Q: The target is a DUF4258 domain-containing protein from Paenibacillus: MTHEPLSTDTLLTLIPQLALQGNIILSSHAEQRLTQPDRNFTFERLQFILKHPMNITPEWDDERKVYKYKVKGFNKRHAVVSLIISNTYIKVVTVF

The starting binder is a nanobody: QVQLVESGGGLVQSGDSLRLSCTASGRTLSKYVMGWYRQAPGKRRELVADIGVFGVTFYADSVKGRFTISRDNTKDTVYLQMNSLKPEDTAVYYCNAKRAFRSDEYWGKGTQVTVSS

The two are predicted to dock like this:
């Protein structure tokens, strides 16, 4: 049984591994943001952030009773990601 | 759109083996995270096993060592080999597909597995 929140060291290893394997699932909200015509935040940028995370901050979600993890990249862009209990994929809840 | 069709369920005795299959139509499964879930009467649906796009697997503790998930992308099929079945494995088993880099999620209609003591 995995205890939450996961440590930063664990996430710095796990997140790039799952991203490199292509095991990234989107919420409908995140998909909508990534496919907007303006495309201020692209799939390429999302993949880069997840493969090269610079900062990871846990955030408790009281409504869902789970931890979400805010992941930042080099350019102060970040995605909020949720780890699913199976550890087989990353679900991207939203991108900022 | 993807339709998922499970097969291979049935009535067996404790200790027996079954192999479930889930075949997709409409799209290839190579870009999907695939999973088997089960739901017993009066209980919540639970993850049994899943397999990532490139084959990383995860198993629930209750089935680890007895069940094996695998995929054959050339046949757009995912399998669940269930060995050493127990009465507590009795449930409807559902196939699930999640599209990588998308929000698309699909469920099969389920196949009944019943394990008598």
């Amino acid at each position: 049984m995995t205890h939450e929140p996961l440590s930063t060291d664990t996430l710095l290893t796990l997140i790039p591994q799952l991203a490199l394997q292509g095991n990234i699932i989107l919420s409908s909200h995140a998909e909508q943001r990534l496919t907007q015509p303006d495309r201020n935040f692209t799939f390429e940028r999302l993949q880069f952030i997840l493969k090269h995370p610079m900062n990871i901050t846990p955030e408790w979600d009281d409504e869902r009773k789970v931890y979400k993890y805010k992941v930042k990249g080099f350019n102060k862009r970040h995605a909020v990601v949720s780890l699913i209990i199976s550890n087989t994929y990353i679900k991207v809840v939203t991108v900022f | 759109q993807v339709q998922l069709v499970e097969s291979g369920g049935g009535l067996v005795q404790s200790g027996d083996s079954l192999r479930l299959s889930c075949t997709a139509s409409g799209r290839t499964l190579s870009k999907y995270v695939m999973g088997w879930y089960r739901q017993a009467p009066g209980k919540r649906r639970e993850l049994v096993a899943d397999i990532g796009v490139f084959g990383v697997t995860f198993y629930a503790d209750s089935v680890k060592g007895r069940f094996t998930i695998s995929r054959d992308n050339t046949k757009d099929t995912v399998y669940l080999q269930m060995n050493s079945l127990k009465p507590e494995d009795t449930a409807v088993y559902y196939c699930n597909a999640k599209r990588a880099f998308r929000s698309d999620e699909y469920w099969g209609k389920g196949t009944q597995v019943t394990v008598s003591s």

Where do they meet?

A: Numbering sequentially along each chain, the binder's CDR3 lies along the target's I24–L26 strand and reaches its helical residues E31 and Q47. CDR2 meets target Q21, N23, S86 and T88, while binder V33, in CDR1, rests against target Y89. All structures and outcomes here are computed, and none is confirmed by experiment.

Q: What do the binder swaps V33W and K98L do to complex formation?

A: It is predicted to be strongly disfavoured. Binder V33 and K98 both lean on target Y89, with K98 also against I25, but the variant has no reliable placement. Tryptophan's bulk or the loss of lysine could be responsible.

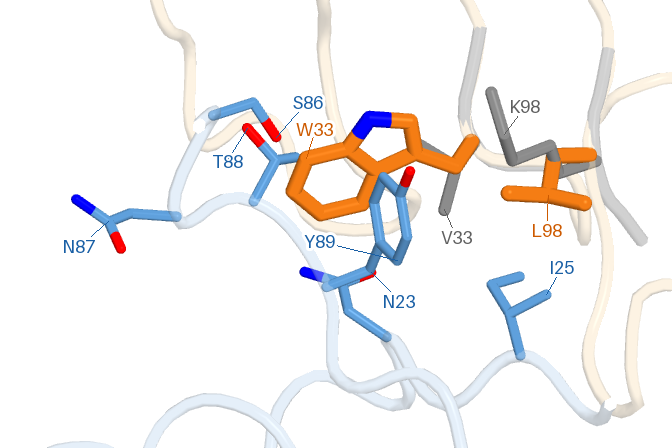
V33W and K98L overlaid on the earlier pose near target I25 and Y89, with old side chains gray, new ones orange and target residues blue. Each close-up shows one of several predicted models, with close polar atoms joined by dashes; a bond that most other predictions lack is treated as absent in the text.

Q: Are I51R and R102L bad news for binding?

A: Yes, the prediction is very bad news. Binder I51 only grazes target T88, and R102 makes a backbone hydrogen bond with target L26. The variant cannot be docked with confidence, so neither swap can be singled out.

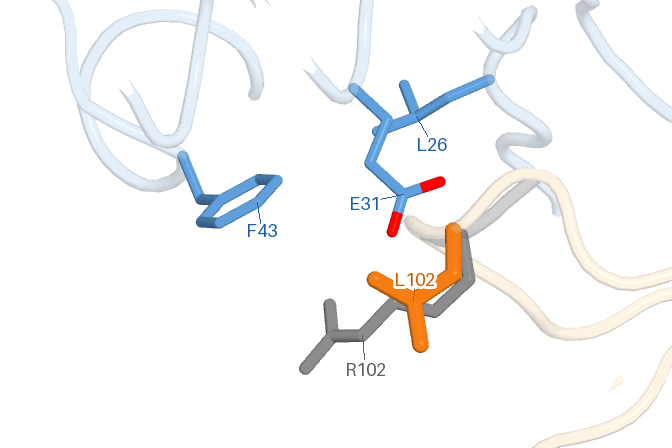
R102L beside target L26, E31 and F43.

Q: How does predicted affinity change with V56L?

A: It rises. In CDR2, valine brushes target Q21 and T88, while the longer leucine also reaches L18, N23 and N87. These light contacts may fill the interface's edge better. L56 is carried forward.

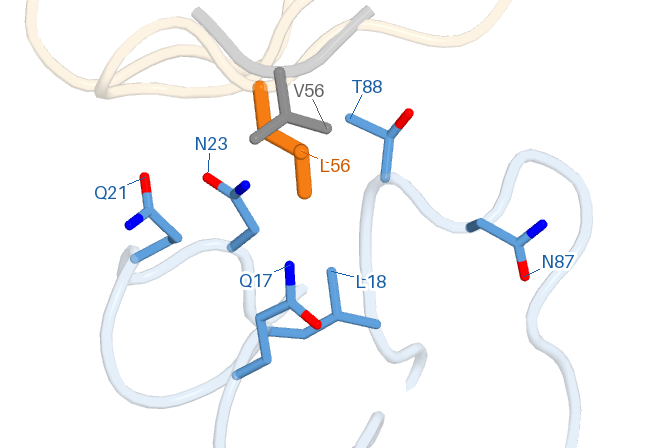
V56L among target L18, Q21, N23, N87 and T88.

Q: Would G52D with R99K bind more weakly than the best design so far, or more strongly?

A: Much more weakly, the prediction suggests. Binder G52 skims target N23 and T88, and R99 skims I24 and I25. No dependable complex emerges for the variant. Aspartate may not fit where glycine sits, though R99K could contribute.

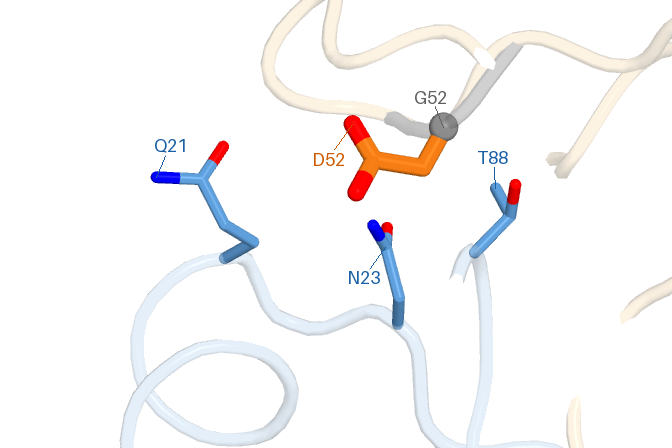
G52D overlaid on the earlier pose near target Q21, N23 and T88.

Q: Tell me if V53S with R102N compromises binding.

A: Yes, predicted binding is severely compromised. Binder S53 keeps valine's backbone hydrogen bond to target N23 and adds a side-chain one. N102 retains the backbone bond to target L26 but loses the contact and salt bridge arginine now makes with E31. That loss, or a less hydrophobic position 53, may be the cost.

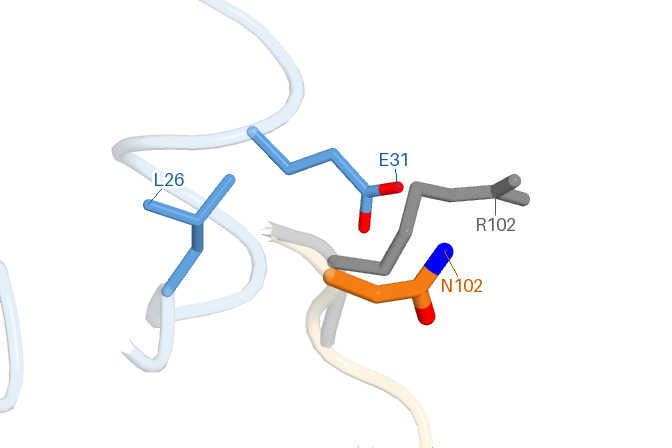
R102N beside target L26 and E31.

Q: Predict the effect of F54K and F101Y on complex formation.

A: It is predicted to be favoured. Binder K54 stays against target Q21 and adds a hydrogen bond to the L20 backbone. Y101 keeps phenylalanine's contacts with target G22, I24 and Q47, including the backbone bond to I24, and adds a hydrogen bond to Q47, as its hydroxyl allows. Either swap could help, and both are kept.

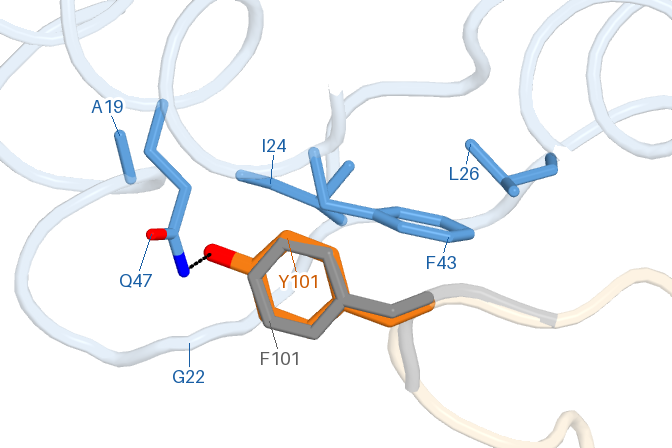
F101Y among target G22, I24, F43 and Q47.

Q: Is S103T bad news for the binder?

A: Yes, predicted binding drops sharply. Binder S103 nestles against target S28 and E31 and hydrogen-bonds to E31. Threonine contacts L26, S27 and E31 instead, without that bond. Its extra methyl may keep the hydroxyl from lining up.

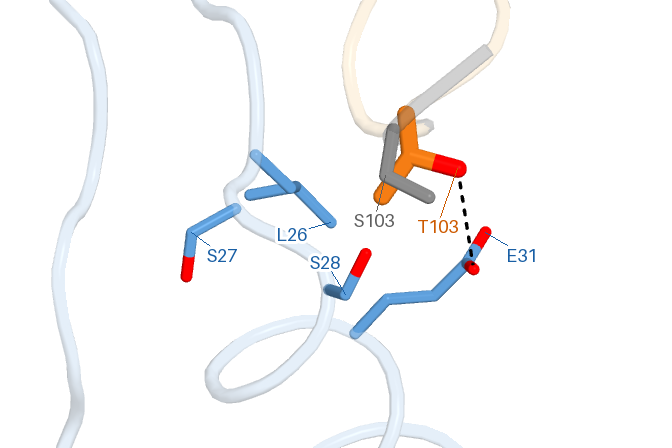
S103T beside target L26, S27, S28 and E31.

Q: Describe the change in predicted affinity from G52E and S103R.

A: It falls steeply. The swaps put long, charged side chains where binder G52 approaches target N23 and T88 and where S103 bonds to target E31. Crowding at either place is plausible, but the variant's position is too uncertain to tell.

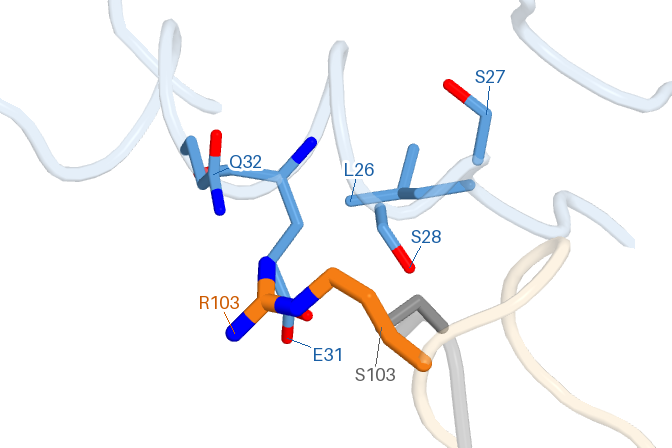
S103R overlaid on the earlier pose near target S27, S28 and E31.

Q: Would A100T with R102S bind more weakly or more strongly?

A: More strongly, by prediction. Binder T100 adds target N23 to alanine's faint contacts with G22, I24 and I25. S102 keeps the backbone bond to target L26 and hydrogen-bonds to E31, which arginine is not doing in the best design so far. Binder S103 gains a backbone bond to E31, though K54 loses its bond to target L20. Better pairing with the glutamate may explain the gain, and both swaps stay.

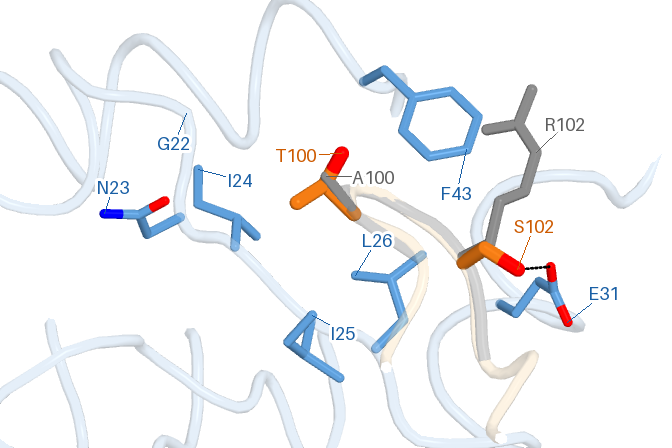
R102S and A100T along target G22–L26 and E31.

Q: Do T100R and S103V compromise binding?

A: Yes, heavily in the prediction. Binder R100 presses against target G22 in place of threonine's lighter, wider contacts. V103 touches target L26, S27, S28 and E31 but loses serine's hydrogen bonds to E31, and binder S102 loses its own. Leaving the glutamate without these partners is a likely cause, although R100 may share the blame.

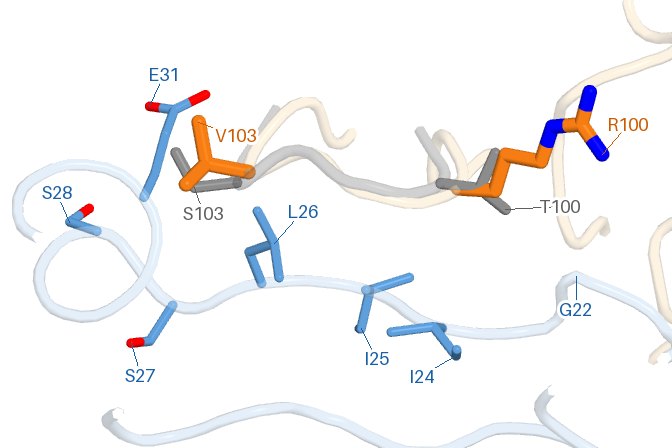
S103V and T100R near target G22, L26, S28 and E31.

Q: What does V53L do to complex formation?

A: It is predicted to be favoured. Leucine keeps the backbone bond to target N23, and the gains appear elsewhere: binder V33 now meets target I25, and binder F58 makes a backbone hydrogen bond to target T88. Leucine may seat the loops better. This variant becomes the best design so far.

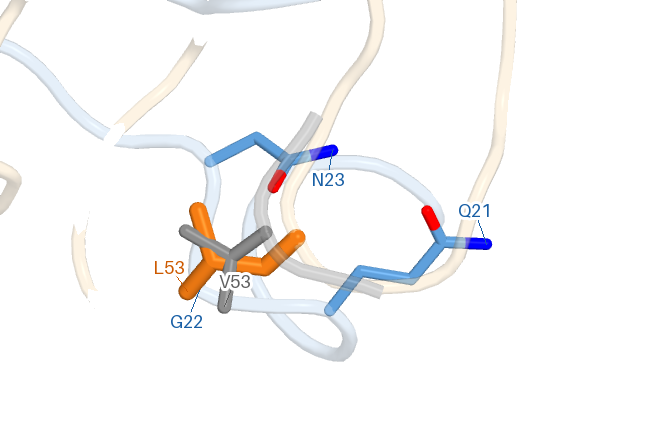
V53L beside target Q21, G22 and N23.

Q: Are R99Q and S103A bad news?

A: Yes, predicted binding weakens. Binder Q99 grazes target I25 just as arginine does. A103 keeps its contacts with target S28 and E31 and its backbone bond, but has no hydroxyl to offer E31, which may be the cost. The binder also loses the V33 contact with target I25 and the F58 bond to target T88.

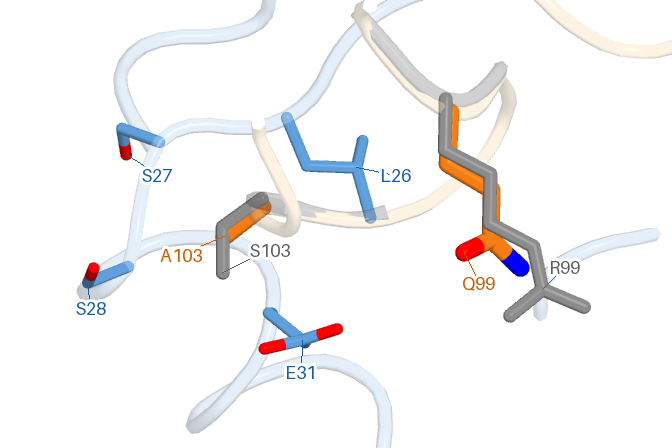
S103A and R99Q, with target L26, S27, S28 and E31.

Q: How does predicted affinity respond to K98I and S103R?

A: It falls a long way. Binder R103 forms a salt bridge with target E31 and a hydrogen bond to S28. However, I98 keeps only target I25, losing Y89, and binder D50 and F58 let go of target S86. An attractive charge pair apparently cannot offset these losses, whichever swap causes them.

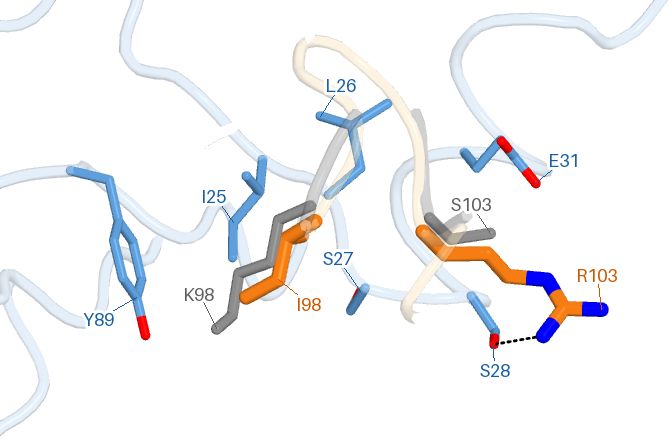
S103R and K98I near target I25, S28, E31 and Y89.

Q: Would the D50H variant bind more weakly or more strongly?

A: More weakly, according to the prediction. Binder D50, in CDR2, hydrogen-bonds to target S86 and T88. Histidine lies against T88 and Y89 without those bonds, and binder F58 loses its backbone bond to T88. The ring may be too bulky here.

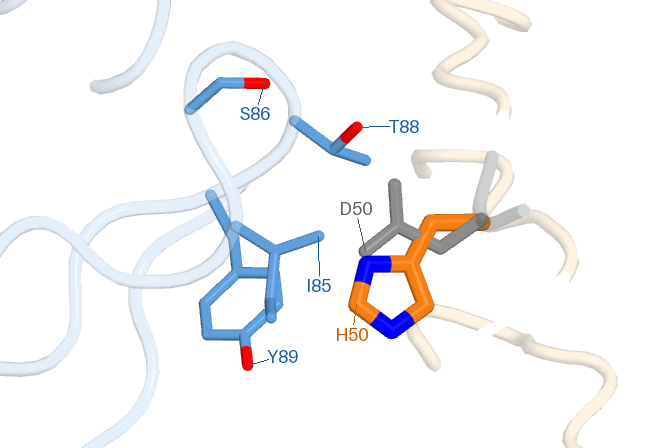
D50H beside target S86, T88 and Y89.

Q: Does S103T compromise binding now that the binder has S102?

A: Yes, predicted binding is again compromised. Threonine touches target L26 and E31 but loses serine's hydrogen bonds to E31, and binder S102 loses its bond too. Branching at 103 seems to disturb both partners of the glutamate.

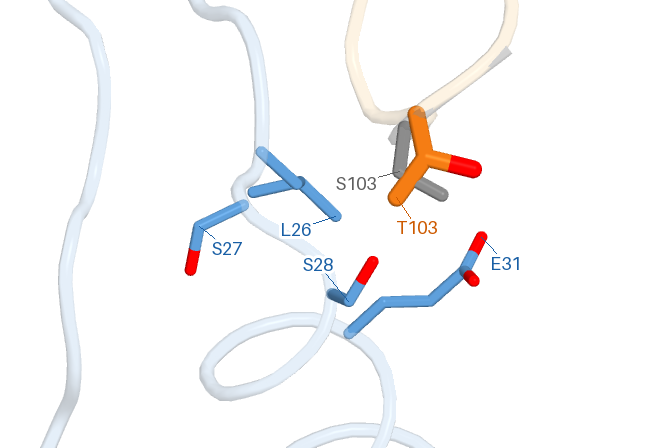
S103T near target L26, S28 and E31.

Q: Predict how L53P affects complex formation.

A: It is predicted to be disfavoured. Proline, which has no backbone NH to donate, loses the hydrogen bond to target N23 and merely brushes it. Binder Y101 gains contact with target G22, but the V33 and F58 contacts that came with leucine disappear.

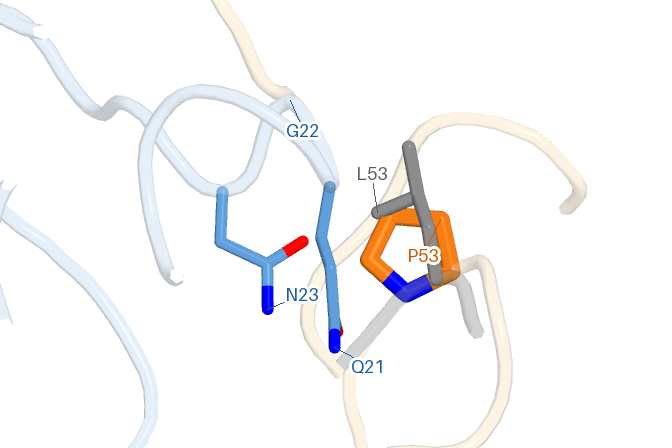
L53P near target Q21, G22 and N23.

Q: Is D50N bad news for binding?

A: No, it is predicted to be neither good nor bad. Asparagine stays against target T88 but loses the hydrogen bonds to S86 and T88, and binder F58 loses its T88 bond. Those bonds thus seem dispensable, which points to shape as histidine's problem. D50 stays.

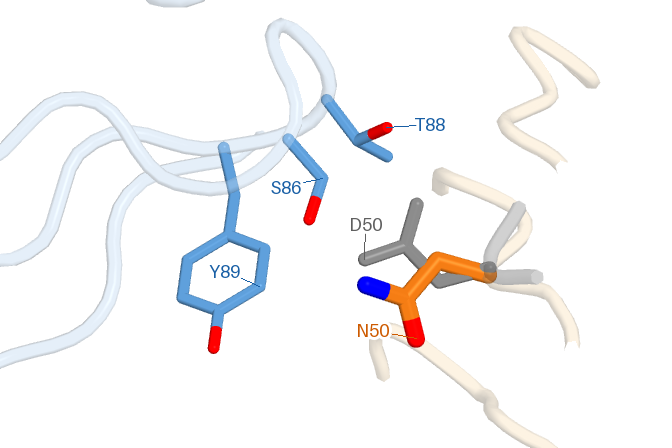
D50N beside target S86, T88 and Y89.

Q: Describe the change in predicted affinity with L53F.

A: It falls sharply. Phenylalanine rests on target G22 and loses the backbone bond to N23, suggesting that the ring displaces the loop. Binder L56 settles against target Q21, but V33 parts from target I25 and F58 loses its bond to target T88.

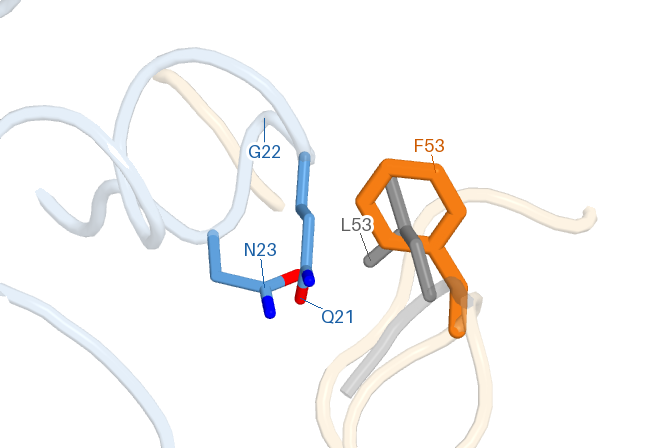
L53F against target Q21, G22 and N23.

Q: Which design is best overall?

A: The one carrying V53L, F54K, V56L, A100T, F101Y and R102S. It has a confidently modelled interface and is predicted to bind far better than the start: QVQLVESGGGLVQSGDSLRLSCTASGRTLSKYVMGWYRQAPGKRRELVADIGLKGLTFYADSVKGRFTISRDNTKDTVYLQMNSLKPEDTAVYYCNAKRTYSSDEYWGKGTQVTVSS

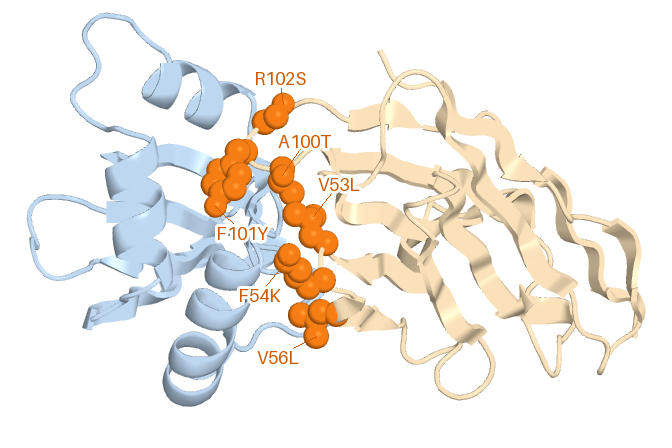
The final complex, with the target pale blue, the binder pale orange and changed side chains as orange spheres.

Q: What does this target want from a binder?

A: The predictions favour a CDR3 whose backbone pairs with target I24 and L26 through positions 101 and 102. Binder Y101 supplies a ring against target I24 and F43 and a hydrogen bond to Q47. Small hydroxyl side chains at 102 and 103 suit target E31, even with the binder's like-charged D104 nearby. Y101 and S102 each arrived with another swap, so the evidence is firmest for S103, where threonine alone is disfavoured and every other replacement appears in a poorer variant.

In CDR2, the predictions favour leucine at 56 and at 53, where the backbone bonds to target N23; proline and phenylalanine at 53 are best avoided. Position 50 accepts aspartate or asparagine against target T88, while histidine fares worse. On evidence from paired swaps only, they also favour avoiding acidic residues at binder G52 and keeping binder V33 and K98 against target I25 and Y89.